Designing a minibinder against a Bacteroidales DUF2147 protein

The target is a DUF2147 domain-containing protein from Bacteroidales.

Target sequence: MAFTALDAQNKADDIVGKWLAEQDGVSSHAEITRSSDGTYMCQLLWVEDSMTPEGEKVLDVKNPDRSLRSVPIDEVVLFSGLRFNEKKNCWDGTKIYDPTRGIRANVSCTLIDGGKTLRLRGSVLGIGETVEWTRME

Starting binder: QKNFFFFLHLFPKLSSEIYSFLLRLANGEEVEEDEEDIDEEEEEDIKLIRNAKNPYDAMLKSKAYKEFVLQ

Computed backbone of the complex, before any changes:
Amino acid sequence: MAFTALDAQNKADDIVGKWLAEQDGVSSHAEITRSSDGTYMCQLLWVEDSMTPEGEKVLDVKNPDRSLRSVPIDEVVLFSGLRFNEKKNCWDGTKIYDPTRGIRANVSCTLIDGGKTLRLRGSVLGIGETVEWTRME
Amino acid sequence: QKNFFFFLHLFPKLSSEIYSFLLRLANGEEVEEDEEDIDEEEEEDIKLIRNAKNPYDAMLKSKAYKEFVLQ
């Protein structure tokens, strides 16, 4: 069998951990954990400047689900049901939620830099954008 | 005090690119689709817009337009 040189093959749990997301000088912390059904979920733990001028938490007011609009933004679930795709060496199969805009997009994730950088591609109708999170733990 | 209601910008360029895509689709343009990124619900939306008697009306009623343009 001929050996093909590939980037490091991941294991499903390699995505687990705490991740730093930085965009336009605003930071947040997100945690990816394994669910009991073997899929992965991501929940915000902290969002920089997530308080109103009145000192109350910013809420998830753009959520399409009206019952979730009272959830504090630093507790929002960004995705659940993400699955490891061993053949593609990626995690995909679910949608990621952007609470700032109230939109959902298909998400695909890969690890680079020895598992220290998570690349997330969000896409809608095949049109996508990639952002990077860095491992905190 | 600053007037920020938006603190997390996961995909800052995506909304404008989606709007542009929808307009091109409604105009009858055959766009480069990455089928690996398109789910079944999105595929149905694309087909409905592409095949409609009035593609602009179908676009305005689509889930993608309501979610990405009307917000």

None of these binders has been made or tested, so every structure and binding effect is a prediction.

Q: Can the binder swaps F11T, I18L and Q71R be regarded as beneficial for engaging the target?

A: No, they are predicted to be inconsequential, so the starting design remains the parent, the best design so far. T11 gives up the phenylalanine's contacts with target I96, R121, G122, E129 and V131, and the pose shifts. Meanwhile L18 reaches target L125, and R71 hydrogen-bonds to target R101. Gains and losses may cancel.

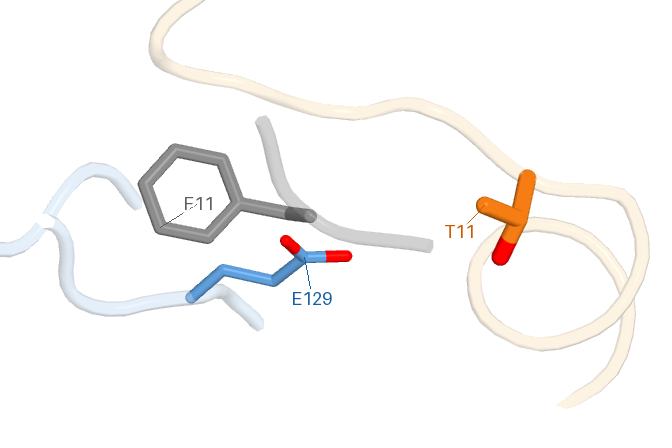
F11T near target E129, with the old binder laid onto the new pose, the old side chain gray, the new one orange and the target residue blue. The close-ups each come from a single predicted structure, whose polar contacts are dashed; the text counts only contacts that most of the models share.

Q: Would you keep or drop the variant with D34N and D37E?

A: Keep it; predicted binding improves, and it becomes the parent. N34 forms a backbone hydrogen bond with target G126. In the same loop, E37 retains the salt bridge to target R121 and now also lies against that arginine, plausibly because glutamate is one carbon longer. Either swap could be responsible.

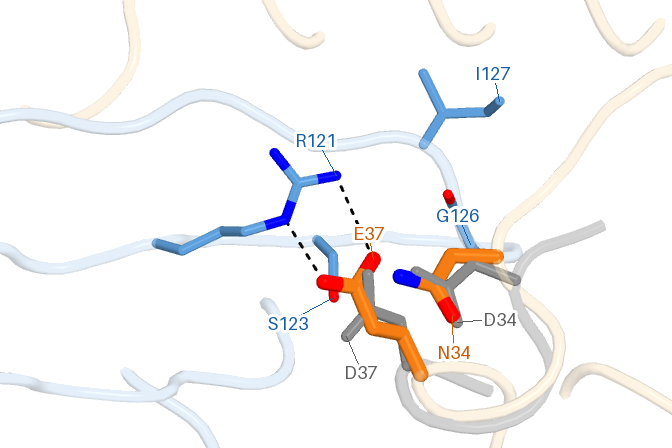
D37E and D34N with target R121, S123, G126 and I127.

Q: Rank H9R plus F11S against the parent: which binds more strongly?

A: The variant is predicted to be stronger and is carried forward. Binder position 9 trades a hydrogen bond to target R101 for a salt bridge with target D24. The small S11 sheds the ring's packing, and in a shifted pose binder L8 reaches target G122 while the L10 backbone bonds to target R101. Removing the ring may let the loop settle differently.

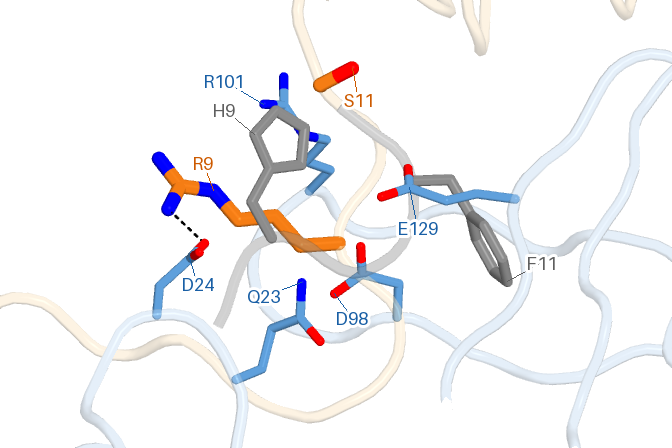
F11S and H9R near target D24, R101 and E129, with the old binder laid onto the new pose.

Q: Should I prioritize L8F with L14T when choosing binders to make?

A: No particular reason; predicted binding is unchanged, and the parent stays. F8 adds target V131 to its neighbors, while T14, in the first helix, hydrogen-bonds to target E129. Binder L10 loses its bond to target R101, perhaps offsetting these additions.

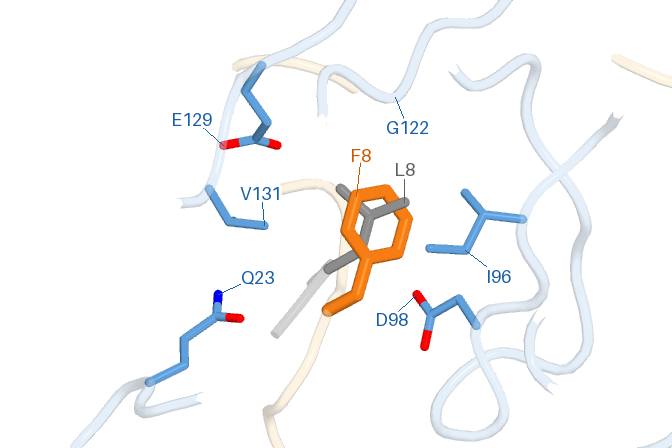
L8F among target I96, D98, G122 and V131.

Q: Can F4L with F7M be considered beneficial?

A: No, the computed effect is negligible, and neither is kept. In the binder's opening loop, L4 rests on target V58 as phenylalanine did. M7 holds target L78 and W133 but lets go of A21, L44 and I96, suggesting that this broad packing is dispensable.

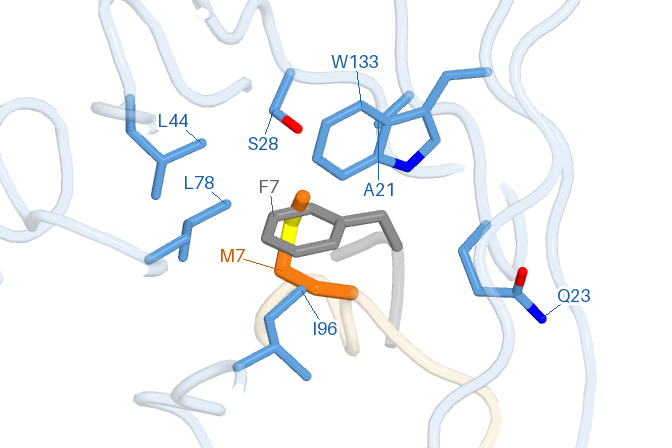
F7M with target A21, L44, L78, I96 and W133.

Q: Would you keep or drop F7A, K47E and L60R?

A: Either way; modelled binding doesn't shift, so the parent stands. A7 loses most of the ring's contacts, but its backbone hydrogen-bonds to the target's strand residues S28 and W133, which may compensate. Binder helix positions 47 and 60 make no lasting contact with the target before or after.

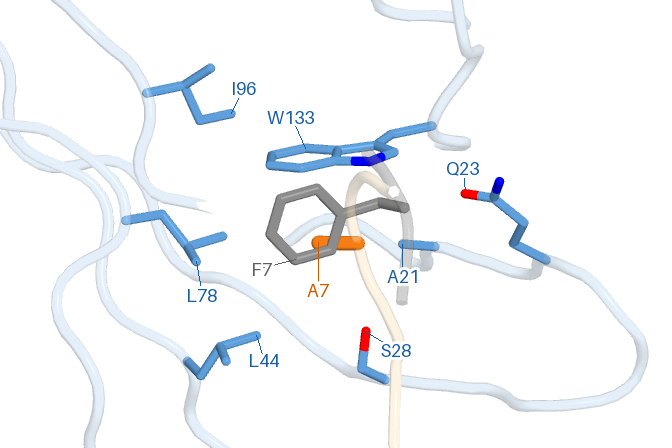
F7A with target S28, L44, L78 and W133.

Q: Which binds more strongly, the parent or its R9H, N34D variant?

A: Neither; they look equivalent in prediction, and the parent is retained. H9 exchanges the salt bridge to target D24 for a hydrogen bond to target Q23, and D34 loses a glancing contact with target G126. Both swaps restore starting residues, which suggests that D37E and F11S account for most of the earlier gains.

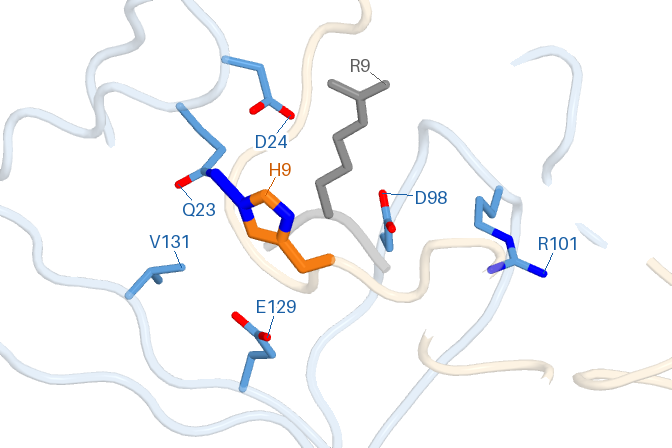
R9H near target Q23, D24 and E129.

Q: Does the combination of L8F, L14T and F68Y deserve priority?

A: Not especially; expected binding is the same, and the parent stays. F8 lies against target I96 and D98, and T14 again bonds to target E129. In the last helix, Y68 keeps its hold on target I103 and V124 and adds a hydrogen bond to the target's R104 backbone. Such bonds may only repay the cost of taking polar groups out of water.

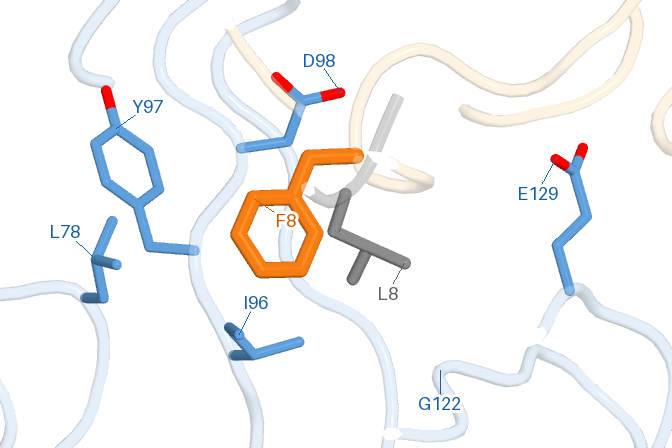
L8F with target I96, Y97, D98 and G122.

Q: Are E41A and E67D beneficial for engaging the target?

A: No, they are inconsequential in the prediction and are left behind. A41 gives up a faint contact with target K95, while D67 settles against target I103 and makes a backbone hydrogen bond to target R101. Both helix positions seem peripheral in this parent.

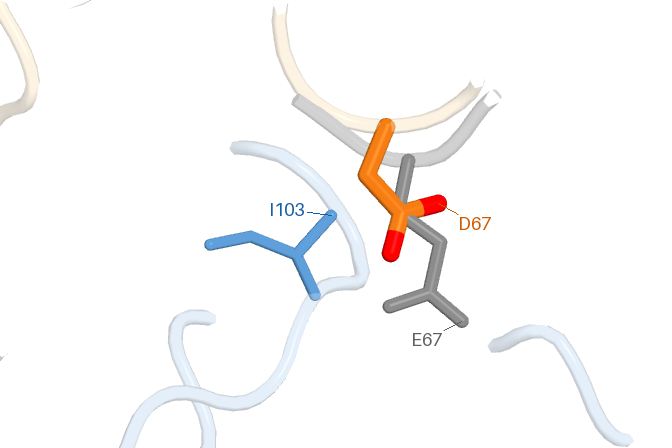
E67D beside target I103.

Q: Would you keep or drop K2T, F4H and E37L?

A: Drop them; predicted binding suffers. L37 cannot form a salt bridge with target R121, and it also loses the backbone bond to target N106, touching G126 instead. The more polar H4 moves from target V58 to V26, while binder position 2 stays out of the interface. The lost charge pair is a plausible cause, though F4H may contribute.

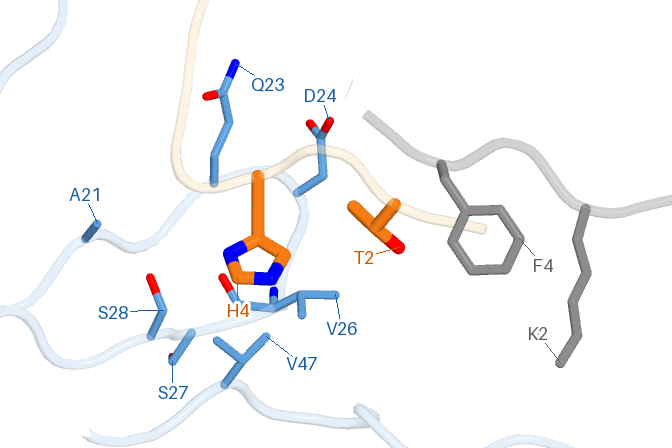
F4H and K2T near target Q23, V26 and V47, with the old binder laid onto the new pose.

Q: How does a variant with F7A, L14T and F68Y rank against the parent?

A: They look equivalent in computed binding, so nothing is carried forward. A7 retains packing only with target W133, while T14 and Y68 repeat their hydrogen bonds to target E129 and R104. Once again, added polar contacts bring no net gain.

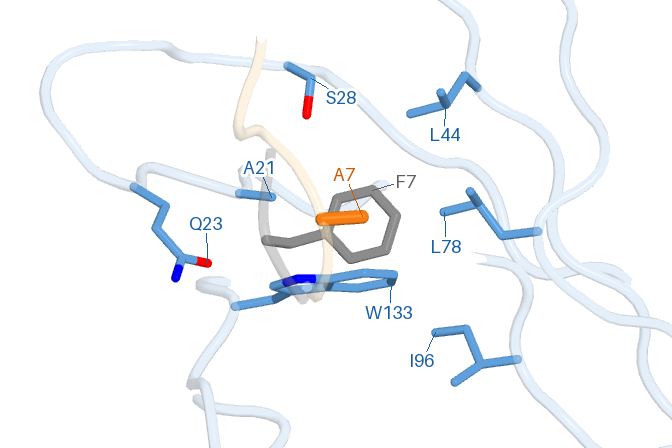
F7A near target A21, L44, I96 and W133.

Q: Should I prioritize F6P, F7A and L8F together?

A: Yes; predicted binding rises, and this is the new parent. P6 sits on the target loop at P99 and T100, the A7 backbone bonds to target S28 and W133, and F8 covers target I96, D98 and G122. Binder F5 gains contacts with target E22, Q23 and S28, although R9 loses its salt bridge.

F7A and L8F have each appeared in neutral trials, but never together. Proline may stiffen the loop into a useful shape, or the small A7 may complement the larger F8; this trial cannot separate the two.

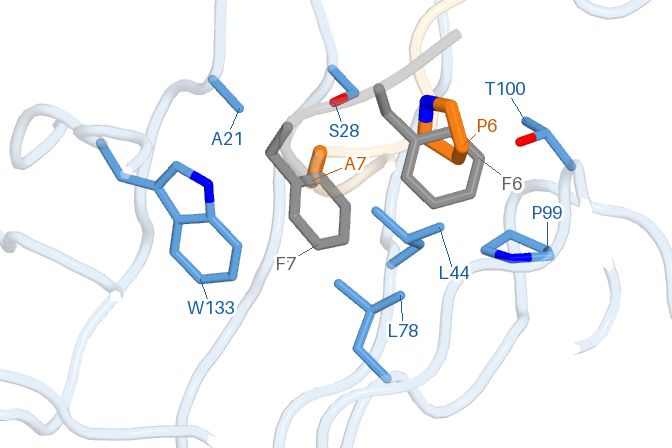
F7A and F6P with target S28, P99, T100 and W133.

Q: Can S15L, E33L and D45I be regarded as beneficial?

A: Yes, they are predicted to help, and all three join the parent. In the first helix, L15 replaces a hydrogen bond to target R101 with packing against it, which arginine's long carbon stem allows. Binder positions 33 and 45 have no stable target contact in either form, so the contacts do not clearly explain the gain.

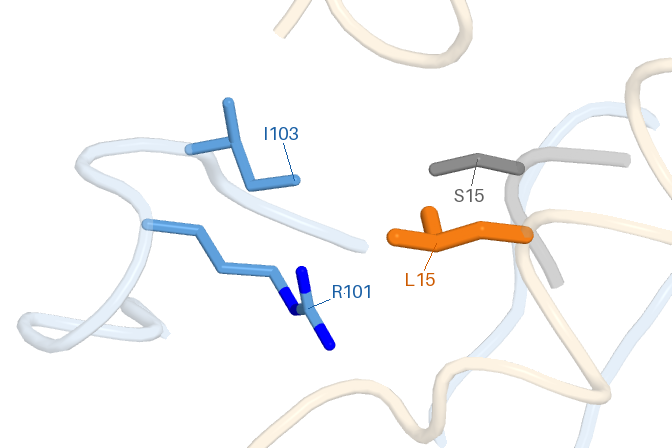
S15L beside target R101 and I103.

Q: Would you keep or drop R9K with L10F?

A: Drop it; modelled binding weakens. K9 forms a salt bridge with target D24 but abandons the arginine's contacts with target Q23, D98 and T100. The larger F10 extends to target V124. Nearby, binder P6 leaves target P99 and T100, and A7 loses its bond to target W133, so the new contacts seem to come at the price of unseating the loop.

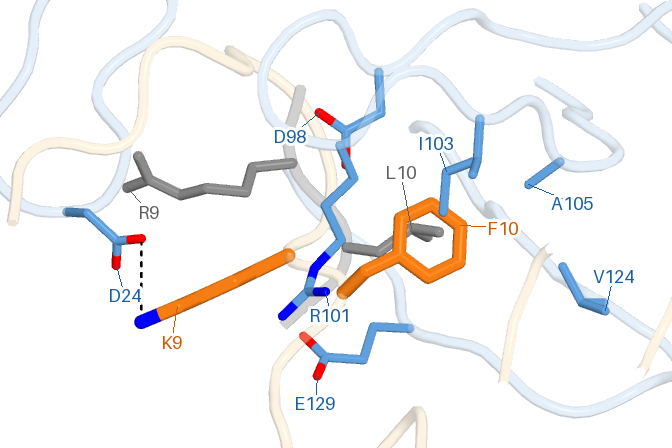
L10F and R9K with target D24, D98, R101, I103 and V124.

Q: Rank I38M plus F68W against the parent: which binds more strongly?

A: The parent does, by prediction, and it stays. M38 touches target L125 as isoleucine did, and W68 adds that same leucine to its contacts with target I103 and V124. No lost contact explains the decline; crowding by tryptophan or methionine's flexibility might.

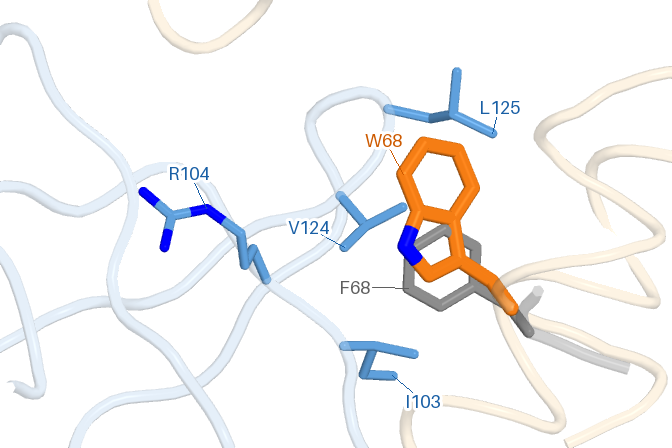
F68W with target I103, R104, V124 and L125.

Q: Should S11K with Q71W be a priority?

A: No, set it aside; expected binding falls. K11 keeps the backbone bond to target E129 but loses the serine's side-chain hydrogen bond, and no salt bridge replaces it despite the opposite charges. At the binder's tail, W71 only grazes target R101, where glutamine lay against it. Either loss could matter.

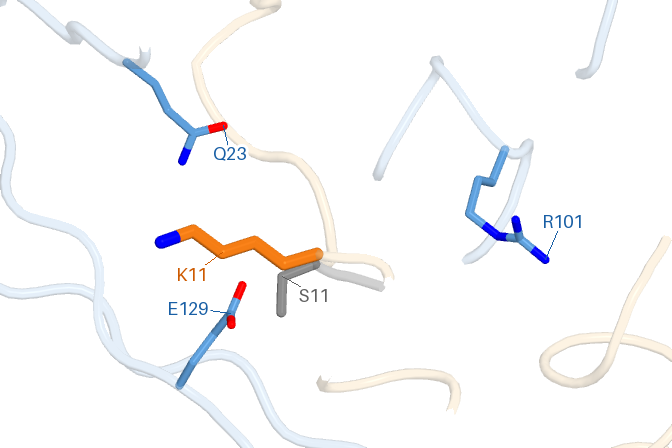
S11K near target Q23, R101 and E129.

Q: Can A7L, F8M and L14K be called beneficial?

A: No, they are predicted to be severely detrimental and are discarded. L7 reaches target A21, L44 and L78 but forfeits the backbone bonds to target S28 and W133. M8 trades target D98 for L120 and V131, binder P6 comes off target P99 and T100, and K14 keeps the leucine's neighbors. Larger residues at position 7 are tolerated in an earlier parent, so the likely trouble is disruption of this particular loop arrangement.

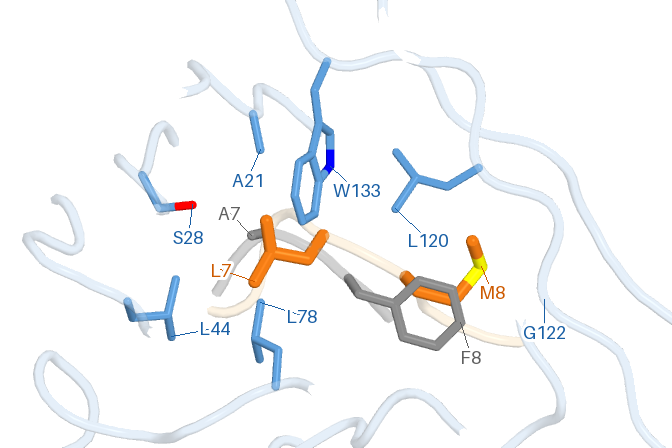
F8M and A7L with target S28, L44, L78, L120 and W133.

Q: Would you keep or drop F5D with E42R?

A: Drop it; computed binding suffers. D5 loses the ring's packing along target A21, E22 and Q23, as well as the backbone bond to target S28. In the second helix, R42 still holds target L125 but no longer bonds to target N106. Aspartate probably suits this already acidic stretch of the target poorly, though the charge reversal at 42 may also cost something.

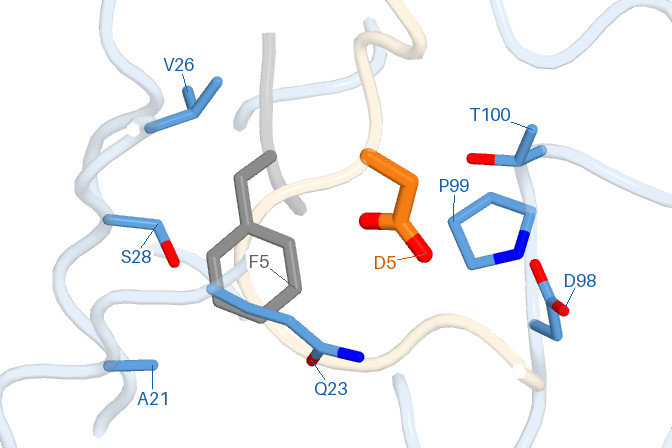
F5D near target A21, Q23, S28 and T100.

Q: Which binds more strongly, the parent or its F21L, L22S variant?

A: The parent, by a wide predicted margin, so it stands. Both of these first-helix positions rest on target L125 in the parent. L21 now reaches only target I127, and the small, polar S22 scarcely meets L125. Binder D39 also loses its bond to target N106. Uncovering the hydrophobic target loop probably explains the large loss, though neither swap is tried alone.

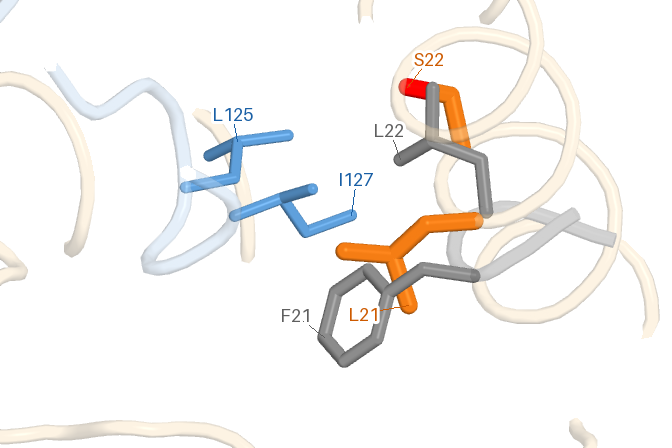
F21L and L22S with target L125 and I127.

The best design overall carries F6P, F7A, L8F, H9R, F11S, S15L, E33L, D34N, D37E and D45I. It is predicted to bind far better than the start, and its interface is modelled with confidence.

Final binder: QKNFFPAFRLSPKLLSEIYSFLLRLANGEEVELNEEEIDEEEEEIIKLIRNAKNPYDAMLKSKAYKEFVLQ

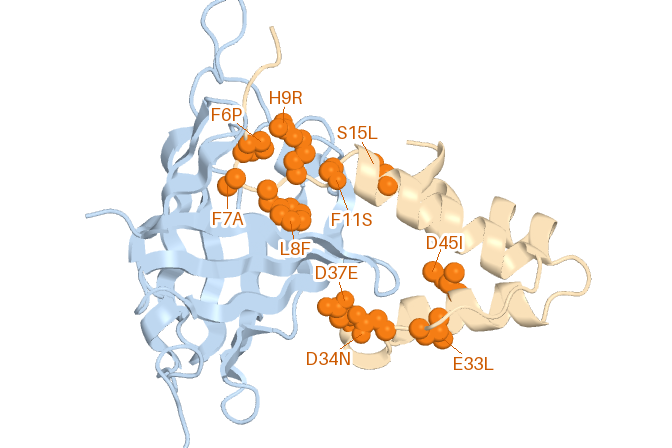
The whole final complex, with the target pale blue, the binder pale orange and side chains that differ from the start as orange spheres.

What does this target want from a binder? The predictions favor an opening loop held by backbone hydrogen bonds as well as side chains. Binder F4 covers target V47, V58 and I73, and F5 lies along target A21 to Q23. Proline at 6, alanine at 7 and phenylalanine at 8 work as a set, followed by R9 and L10 near target D98 and a small serine at 11 bonding to target E129.

They also favor hydrophobic cover for target V124, L125 and I127, supplied by binder L14, I18, F21, L22, I38, I46 and F68. Beside that patch, acidic binder residues meet polar partners: E37 pairs with target R121, D39 and E41 with target K95, and E42 with target N106.

Judging from swaps made in combination, the predictions disfavor shrinking the hydrophobic side chains at binder positions 21 and 22, putting polar residues at 4 or 5, removing the acids at 37 or 42, and introducing tryptophan at 68 or 71. They also disfavor extra side-chain contacts that pull the opening loop away from target P99, T100 and W133.